The target was single-stranded DNA-binding protein from Bifidobacterium.

Target sequence: MPQTMLTVRGNLGANPDYLPEKTMEDGAILPSKLQAVVYENRRVRTADGGWTDDPRGPVKTTVQLFGNAADTVRRIDMRQGDPVIAGGSIAEPAAYASSKDGQPDARNVINAQWLVYDSILYQRRKERAAEAEQRAGSSPSETQPATGEERS

Starting minibinder sequence: MSLEERLRKIYESLLAELIEKYGDPEKVESNLEYYLSFLAKRAKKNGIMSEAEFMRKIRKLFEEN

Co-folded model of the target and the binder:
Amino acid sequence: MPQTMLTVRGNLGANPDYLPEKTMEDGAILPSKLQAVVYENRRVRTADGGWTDDPRGPVKTTVQLFGNAADTVRRIDMRQGDPVIAGGSIAEPAAYASSKDGQPDARNVINAQWLVYDSILYQRRKERAAEAEQRAGSSPSETQPATGEERS
Amino acid sequence: MSLEERLRKIYESLLAELIEKYGDPEKVESNLEYYLSFLAKRAKKNGIMSEAEFMRKIRKLFEEN
């Protein structure tokens, strides 16, 4: 049966869930598992040329890694809200009925080959933080010589 | 120890572990399925029972609780 590949780009809905490796009674080793839910916000173009959130809300994709990959990503210590990119093969579909609020809730599950920071958005976040700190640090009026020469 | 008694102890131990670790029922259910799926495959590989028979026995334990 052909496998369907999926790549998702979004934000973590919660801190990733890590299930440690477990040795079973008969000595078999169940690999560790890391699970994350990636929220992909959808925006649609309005008739007047602007953008608005898709009224259907975000797309949710469950991402799973196992064994050494799970352990490696766990050490990164990703947090809720972090911008990420994940990709891999679609696991068998799990259809969840969100019957309480009447919304259909079919969620893709992928067995990921990668789960990484979205380096563009992550770097921009770091640059904005550095810019804010630089502005705050220079506002208290630190006095300096004009040319780097000491006044003597 | 009988096979049924061993399965019950394993099921209850895994469930208790997951409930203690997680407050979210969805996470408990997901990780329990991972544990049980692995055990079902091991039972088949070891010639003890089919995966379907394993899950049928587990479902019976679940219905009893």
């Amino acid at each position: 049966m052909p496998q369907t590949m999926l790549t998702v780009r979004g934000n973590l809905g919660a801190n990733p869930d890590y299930l440690p490796e477990k040795t079973m009674e008969d000595g078999a080793i169940l690999p560790s598992k890391l699970q994350a839910v990636v929220y992909e916000n959808r925006r649609v173009r309005t008739a007047d040329g602007g953008w608005t959130d898709d009224p259907r809300g975000p797309v949710k994709t469950t991402v799973q890694l196992f064994g050494n990959a799970a352990d490696t990503v766990r050490r990164i210590d990703m947090r809720q809200g972090d911008p990420v990119i994940a990709g891999g093969s679609i696991a068998e579909p799990a259809a969840y009925a969100s019957s309480k609020d009447g919304q259909p809730d079919a969620r893709n599950v992928i067995n990921a080959q990668w789960l990484v920071y979205d380096s563009i958005l992550y770097q921009r976040r770091k640059e904005r933080a550095a810019e804010a700190e630089q502005r705050a640090g220079s506002s208290p009026s630190e006095t300096q010589p004009a040319t780097g020469e000491e006044r003597s | 120890m009988s096979l049924e008694e061993r399965l019950r102890k394993i099921y209850e131990s895994l469930l208790a572990e997951l409930i203690e670790k997680y407050g979210d029922p969805e996470k408990v259910e997901s990780n329990l399925e991972y544990y049980l799926s692995f055990l079902a495959k091991r039972a088949k590989k070891n010639g003890i029972m089919s995966e379907a028979e394993f899950m049928r026995k587990i479902r019976k334990l679940f219905e009893e609780n």

All structures and outcomes here came from computed predictions, and no affinity was measured.

Trial 1 changed the binder's Lys27 to His, Asn31 to Lys and Tyr34 to Leu. Lys27 had grazed target Asp17, while Asn31 had hydrogen-bonded to target Asp17 and Lys33. Tyr34 had rested against target Leu19, Leu30, Lys33 and Phe66 and hydrogen-bonded to the backbone of target Pro31. What these changes did, basically, was reduce predicted binding. No reliable pose emerged, probably because leucine lacked tyrosine's broad ring and hydroxyl, and lysine brought positive charge near target Lys33.

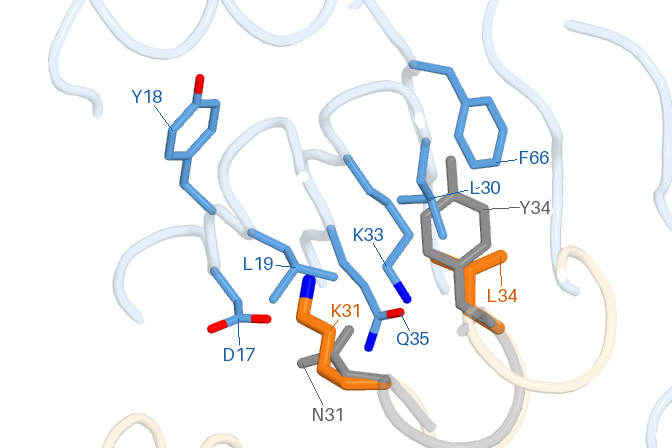
Tyr34 to Leu and Asn31 to Lys, laid onto the earlier pose near target Asp17, Leu19, Lys33 and Phe66, with old side chains gray, new ones orange and target residues blue. Dashes in these pictures mark polar contacts in a single prediction; some don't hold up in repeat predictions, and the text doesn't count them.

Trial 2, again from the starting design, changed Lys21 to Val, Ser30 to Thr, Asn31 to Tyr and Tyr34 to Lys. Besides the contacts of Asn31 and Tyr34, Lys21 had brushed target Tyr18 and Pro20, and Ser30 had hydrogen-bonded to target Gln35. Note: this set was expected to weaken the complex. The binder could not be placed confidently. Both trials had replaced Asn31 and Tyr34, suggesting that at least one was an anchor.

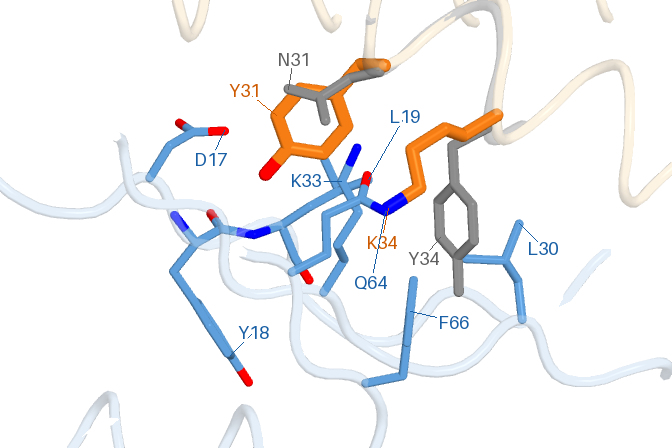
Tyr34 to Lys and Asn31 to Tyr, laid onto the earlier pose near target Asp17, Leu19, Leu30 and Phe66.

Trial 3 changed Ile10 to Lys, Glu17 to Gln and Asn46 to Gln. Only Glu17 had held a steady contact, a salt bridge with target Lys22. With these changes made, binding was predicted to be poorer, and the starting design stayed. The pose was uncertain. Neutral glutamine could not keep the salt bridge, and lysine at position 10 may have disturbed the binder's own packing.

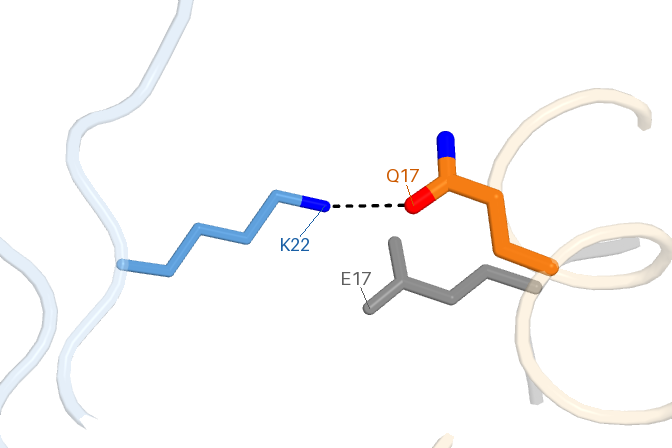
Glu17 to Gln beside target Lys22.

Trial 4 changed Arg6 to Lys in helix 1 and Phe62 to Glu in helix 3. Neither had touched the target consistently. What the pair did was boost predicted binding, giving a new best design so far. Glu62 lay against target Tyr96 and hydrogen-bonded to it, and binder Arg59 reached target Ser99. A carboxylate can accept a hydrogen bond that phenylalanine cannot, a plausible source of the gain, though neither change was tested alone.

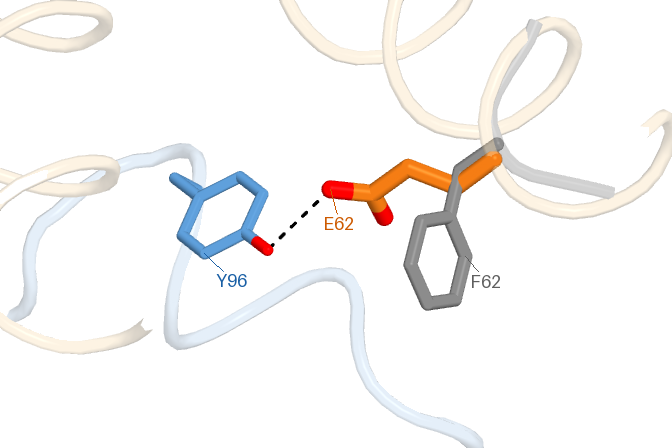
Phe62 to Glu beside target Tyr96, with the old binder laid onto the new pose.

Trial 5 changed Glu17 to Met and Asn31 to Lys, replacing the salt-bridge partner of target Lys22 and the hydrogen-bond partner of target Asp17 and Lys33. Note: the pair was expected to weaken the complex, and it was dropped. No dependable pose was found. Each position had now featured in repeated setbacks, hinting that these polar pairings mattered.

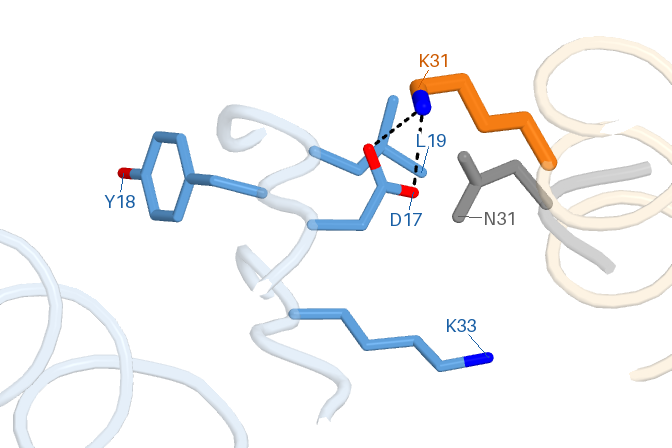
Asn31 to Lys among target Asp17, Tyr18, Leu19 and Lys33.

Trial 6 changed Ser30 to Asp, Tyr35 to Met and Asn46 to Lys in helix 2, and Met55 to Phe in helix 3. Ser30 had hydrogen-bonded to target Gln35, Tyr35 had covered target Leu19, Lys22 and Leu30, and Met55 had met target Ala95 and Tyr96. Asn46 had no steady partner. With these changes, binding was predicted to be far better, and all four were kept.

Asp30 retained the hydrogen bond and added a salt bridge to target Arg107, while Lys46 formed another with target Asp26. Met35 still covered target Leu19 and Leu30, and Phe55 only grazed target Ala95. Matching charges toward both ends of helix 2 seemed the likeliest explanation, although no change was isolated.

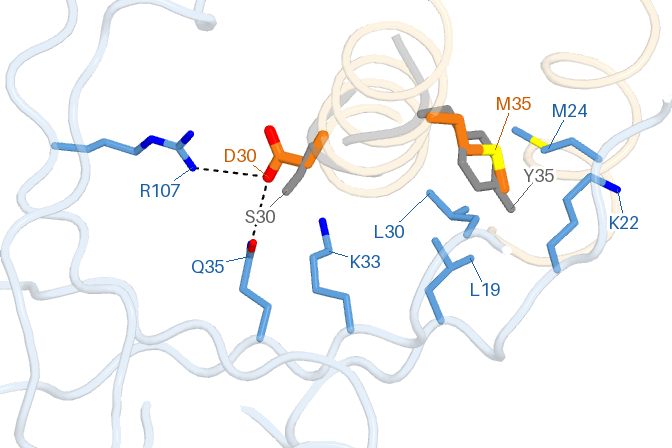
Tyr35 to Met and Ser30 to Asp near target Leu19, Leu30, Gln35 and Arg107.

Trial 7 changed Lys21 to Glu and Phe38 to Tyr. Lys21 had skimmed target Tyr18, Leu19 and Pro20, while Phe38 had nestled among target Met24, Ala28, Ile29, Leu30 and Pro31. What this did, basically, was reduce predicted binding sharply. Glu21 made no lasting contact. Tyr38 hydrogen-bonded to the backbone of target Ile29 but lost target Met24, Ala28 and Pro31. Accommodating the hydroxyl may have cost more hydrophobic packing than the new bond repaid.

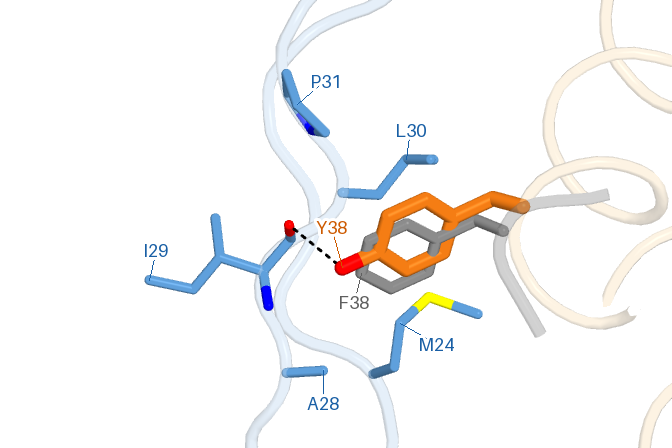
Phe38 to Tyr among target Met24, Ala28, Ile29, Leu30 and Pro31.

Trial 8 changed Leu14 to Glu, Glu26 to Gln and Asp30 to Tyr. Leu14 had brushed target Lys22, Glu26 had no steady contact, and Asp30 had held target Gln35 and Arg107. Note: the set was expected to weaken the complex. Glu14 gained a salt bridge with target Lys22, but Tyr30 merely leaned on target Gln35, and binder Phe38 lost target Met24. Gln26 stayed free. Losing the polar bonds of Asp30 may have outweighed the gain.

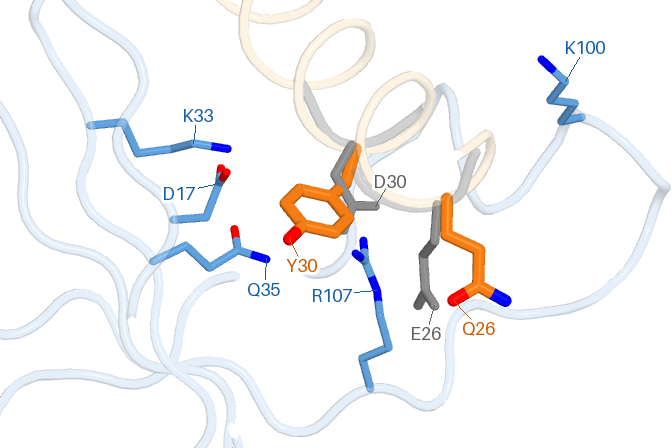
Asp30 to Tyr and Glu26 to Gln, shown with target Gln35, Lys100 and Arg107.

Trial 9 changed Lys27 to Asp, Glu33 to Asn and Phe38 to Leu. Lys27 had grazed target Asp17, Glu33 had rested on target Tyr96, and Phe38 had filled the patch around target Leu30. With these changes, binding was predicted to be far poorer. No trustworthy pose remained. Leucine was perhaps too small for the patch, and Asp27 may have repelled target Asp17.

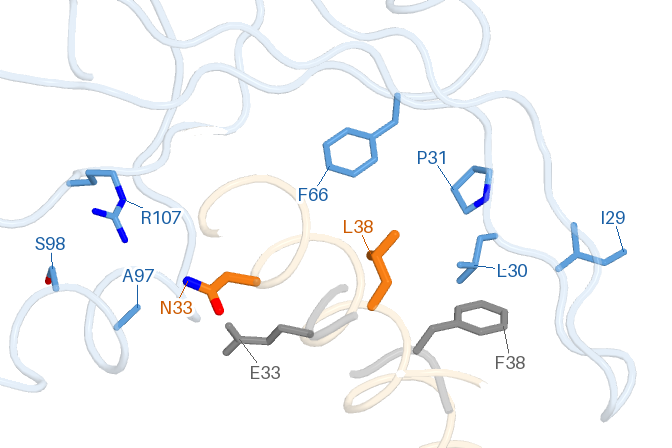
Phe38 to Leu and Glu33 to Asn near target Ile29, Leu30, Pro31 and Ser98.

Trial 10 changed Lys21 to Val, Asp30 to Gln, Glu33 to Trp and Leu39 to Trp. Lys21 had skimmed the target around Pro20, Asp30 had bridged to target Arg107, and Glu33 and Leu39 had touched target Tyr96 and Met24, respectively. What the set did was greatly reduce predicted binding. Without a settled pose the cause was unclear, but the lost charge at position 30 and crowding by the tryptophans were both plausible.

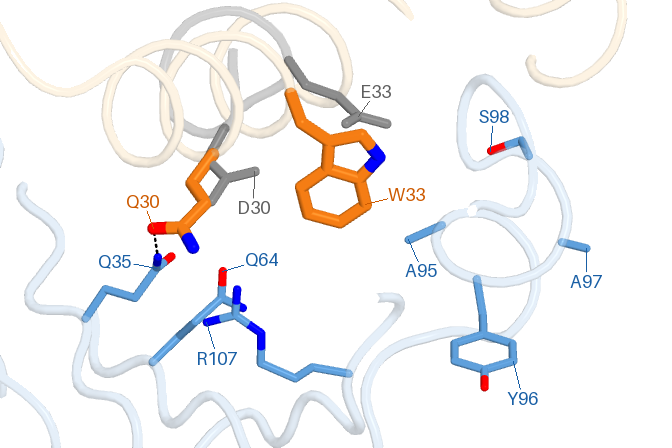
Glu33 to Trp and Asp30 to Gln near target Gln35, Tyr96 and Arg107.

Trial 11 changed Lys6 to Arg, Glu33 to Ala, Leu36 to Ala and Lys46 to Asn. Only Glu33, on target Tyr96, and Lys46, paired with target Asp26, had made steady contacts. Note: these changes were expected to weaken the complex severely, so the trial 6 design remained the best design so far. Ala33 grazed target Tyr96 and Ala36 settled against it, while Arg6 and Asn46 had no steady partners. The lost salt bridge probably contributed, and trimming Leu36 may have loosened the binder's fold.

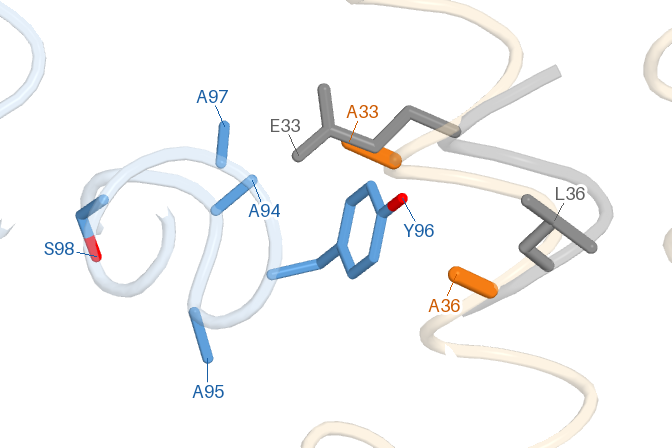
Glu33 to Ala and Leu36 to Ala beside target Ala94 through Ser98.

Trial 12 changed Lys21 to Met, Glu29 to Arg, Glu33 to Ala and Ser37 to Asn. Lys21 had lightly touched target Tyr18 through Pro20, Glu33 had lain on target Tyr96, and the others had no regular contact. With these changes, binding was predicted to be better, and all were carried forward. Asn37 hydrogen-bonded to the backbone of target Ala95 and Tyr96, Arg29 reached target Ser98, and Ala33 rested on target Tyr96. Met21 made only glancing contact. A firmer hold on this target loop probably helped, and Ala33 now looked unlikely to explain trial 11 by itself.

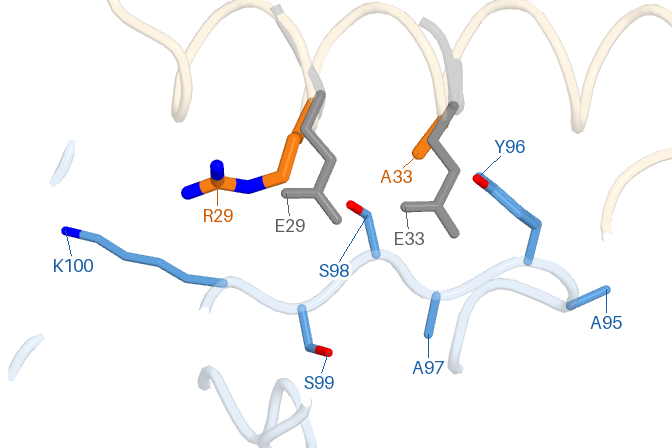
Glu33 to Ala and Glu29 to Arg beside target Ala95 through Lys100.

Trial 13 changed Leu18 to Ile and Met35 to Gly. Leu18 had brushed target Leu19, and Met35 had covered target Leu19 and Leu30. What the pair did, basically, was cut predicted binding steeply, and it was discarded. Ile18 lost contact and Gly35 scarcely reached target Leu30. Glycine likely left a gap over the leucines and may also have destabilized helix 2.

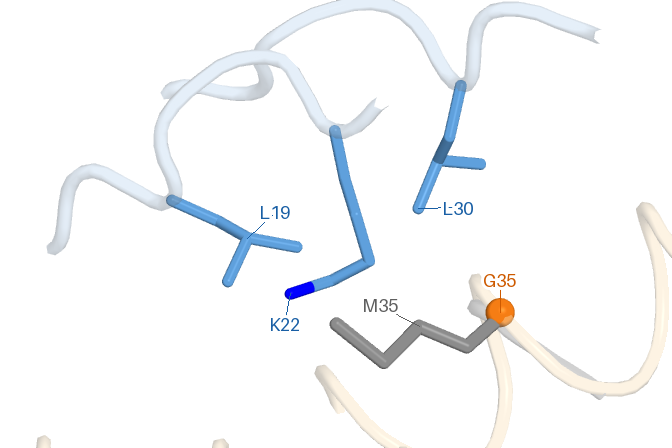
Met35 to Gly near target Leu19, Lys22 and Leu30.

Trial 14 changed Glu12 to Phe, Tyr22 to Met and Glu26 to Asp. Only Tyr22 had engaged the target, touching its Asp17 and hydrogen-bonding to its Tyr18 backbone. Note: this set was expected to strengthen the complex, and it was kept. Met22 lay against target Leu19, Phe12 and Asp26 made no steady contact, and binder Glu62 lost its packing against target Tyr96. Flexible, nonpolar methionine may have suited the leucine, but the contacts did not clearly explain the gain.

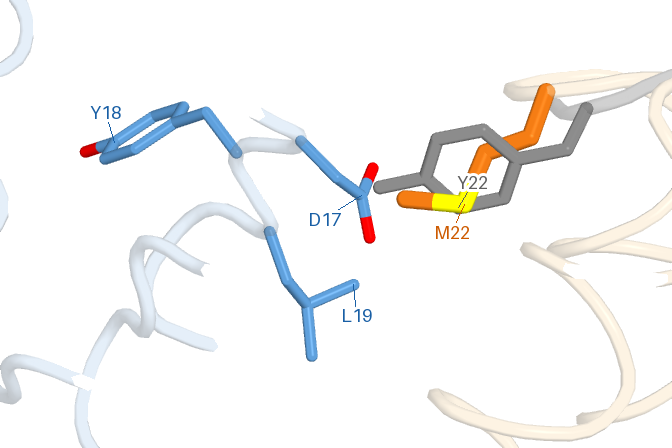
Tyr22 to Met beside target Asp17, Tyr18 and Leu19.

Trial 15 changed Lys6 to Arg, Arg42 to Gln and Phe55 to His. Lys6 had no steady partner, Arg42 had salt-bridged to target Asp26 and touched target Ala28, and Phe55 by now lay on target Ala95 and Tyr96. With these changes, binding was predicted to be poorer. Gln42 kept only target Ala28, His55 just grazed target Tyr96, and binder Asp30 lost its bridge to target Arg107. Weaker charge pairing and thinner packing could both have contributed.

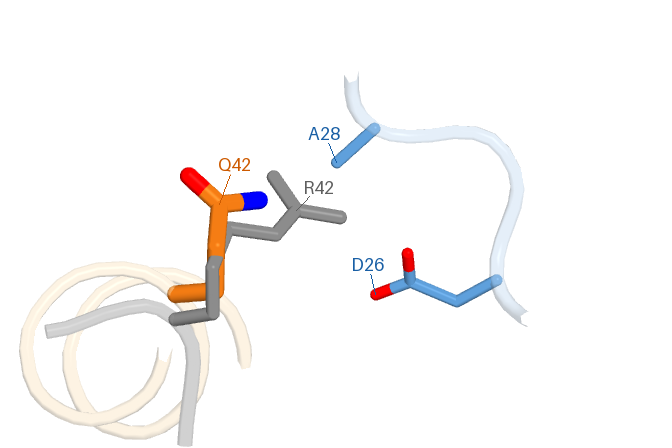
Arg42 to Gln beside target Asp26 and Ala28.

Trial 16 changed Met21 to Glu, Asp30 to Leu, Glu51 to Ile and Ile58 to Lys. Met21 had rested on target Pro20, Asp30 had held target Gln35 and Arg107, Glu51 had skimmed target Ala95, and Ile58 had pressed on target Tyr96. What the set did was reduce predicted binding drastically. No convincing pose emerged, possibly because leucine could not make aspartate's polar bonds and charges had replaced nonpolar contacts.

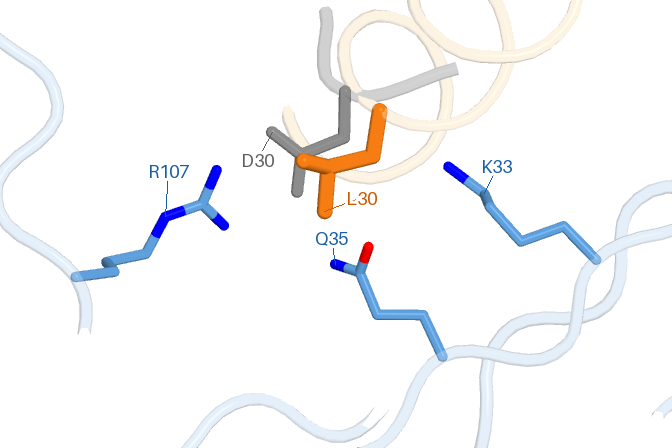
Asp30 to Leu, laid onto the earlier pose near target Lys33, Gln35 and Arg107.

The best design overall came from trial 14 and combined the changes of trials 4, 6, 12 and 14. Its interface was modelled confidently, and it was predicted to bind far better than the start.

Final sequence: MSLEEKLRKIYFSLLAELIEMMGDPDKVRDNLAYMLNFLAKRAKKKGIMSEAEFFRKIRKLEEEN

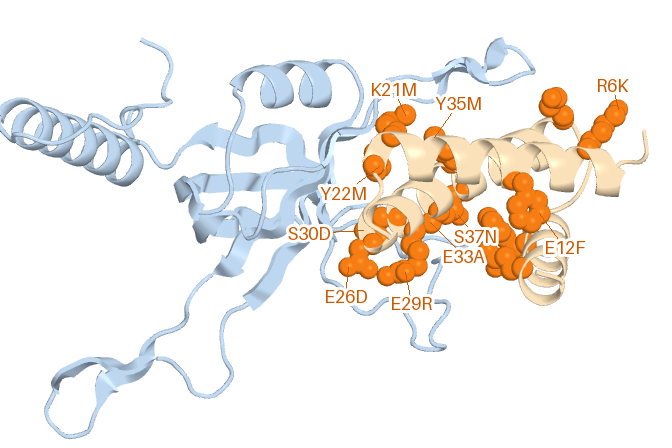
The whole final complex, with the target pale blue, the binder pale orange and side chains that differ from the start as orange spheres.

The predictions favored a hydrophobic center on binder helix 2, with Tyr34, Met35, Phe38 and Leu39 covering target Leu19, Met24, Leu30 and Phe66. Around it they favored complementary charges: Asp30 for target Arg107, Arg42 and Lys46 for target Asp26, and Glu17 for target Lys22. Short amides supplied hydrogen bonds, Asn31 to target Asp17 and Lys33 and Asn37 to the target backbone at Ala95 and Tyr96, where binder Phe55, Ile58 and Glu62 also gathered.

Since changes always came in groups, single-position lessons remained inferences. The predictions argued against replacing Asn31 or Tyr34, removing the side chain at 35, swapping Phe38 for tyrosine or leucine, and neutralizing positions 17, 30, 42 or 46.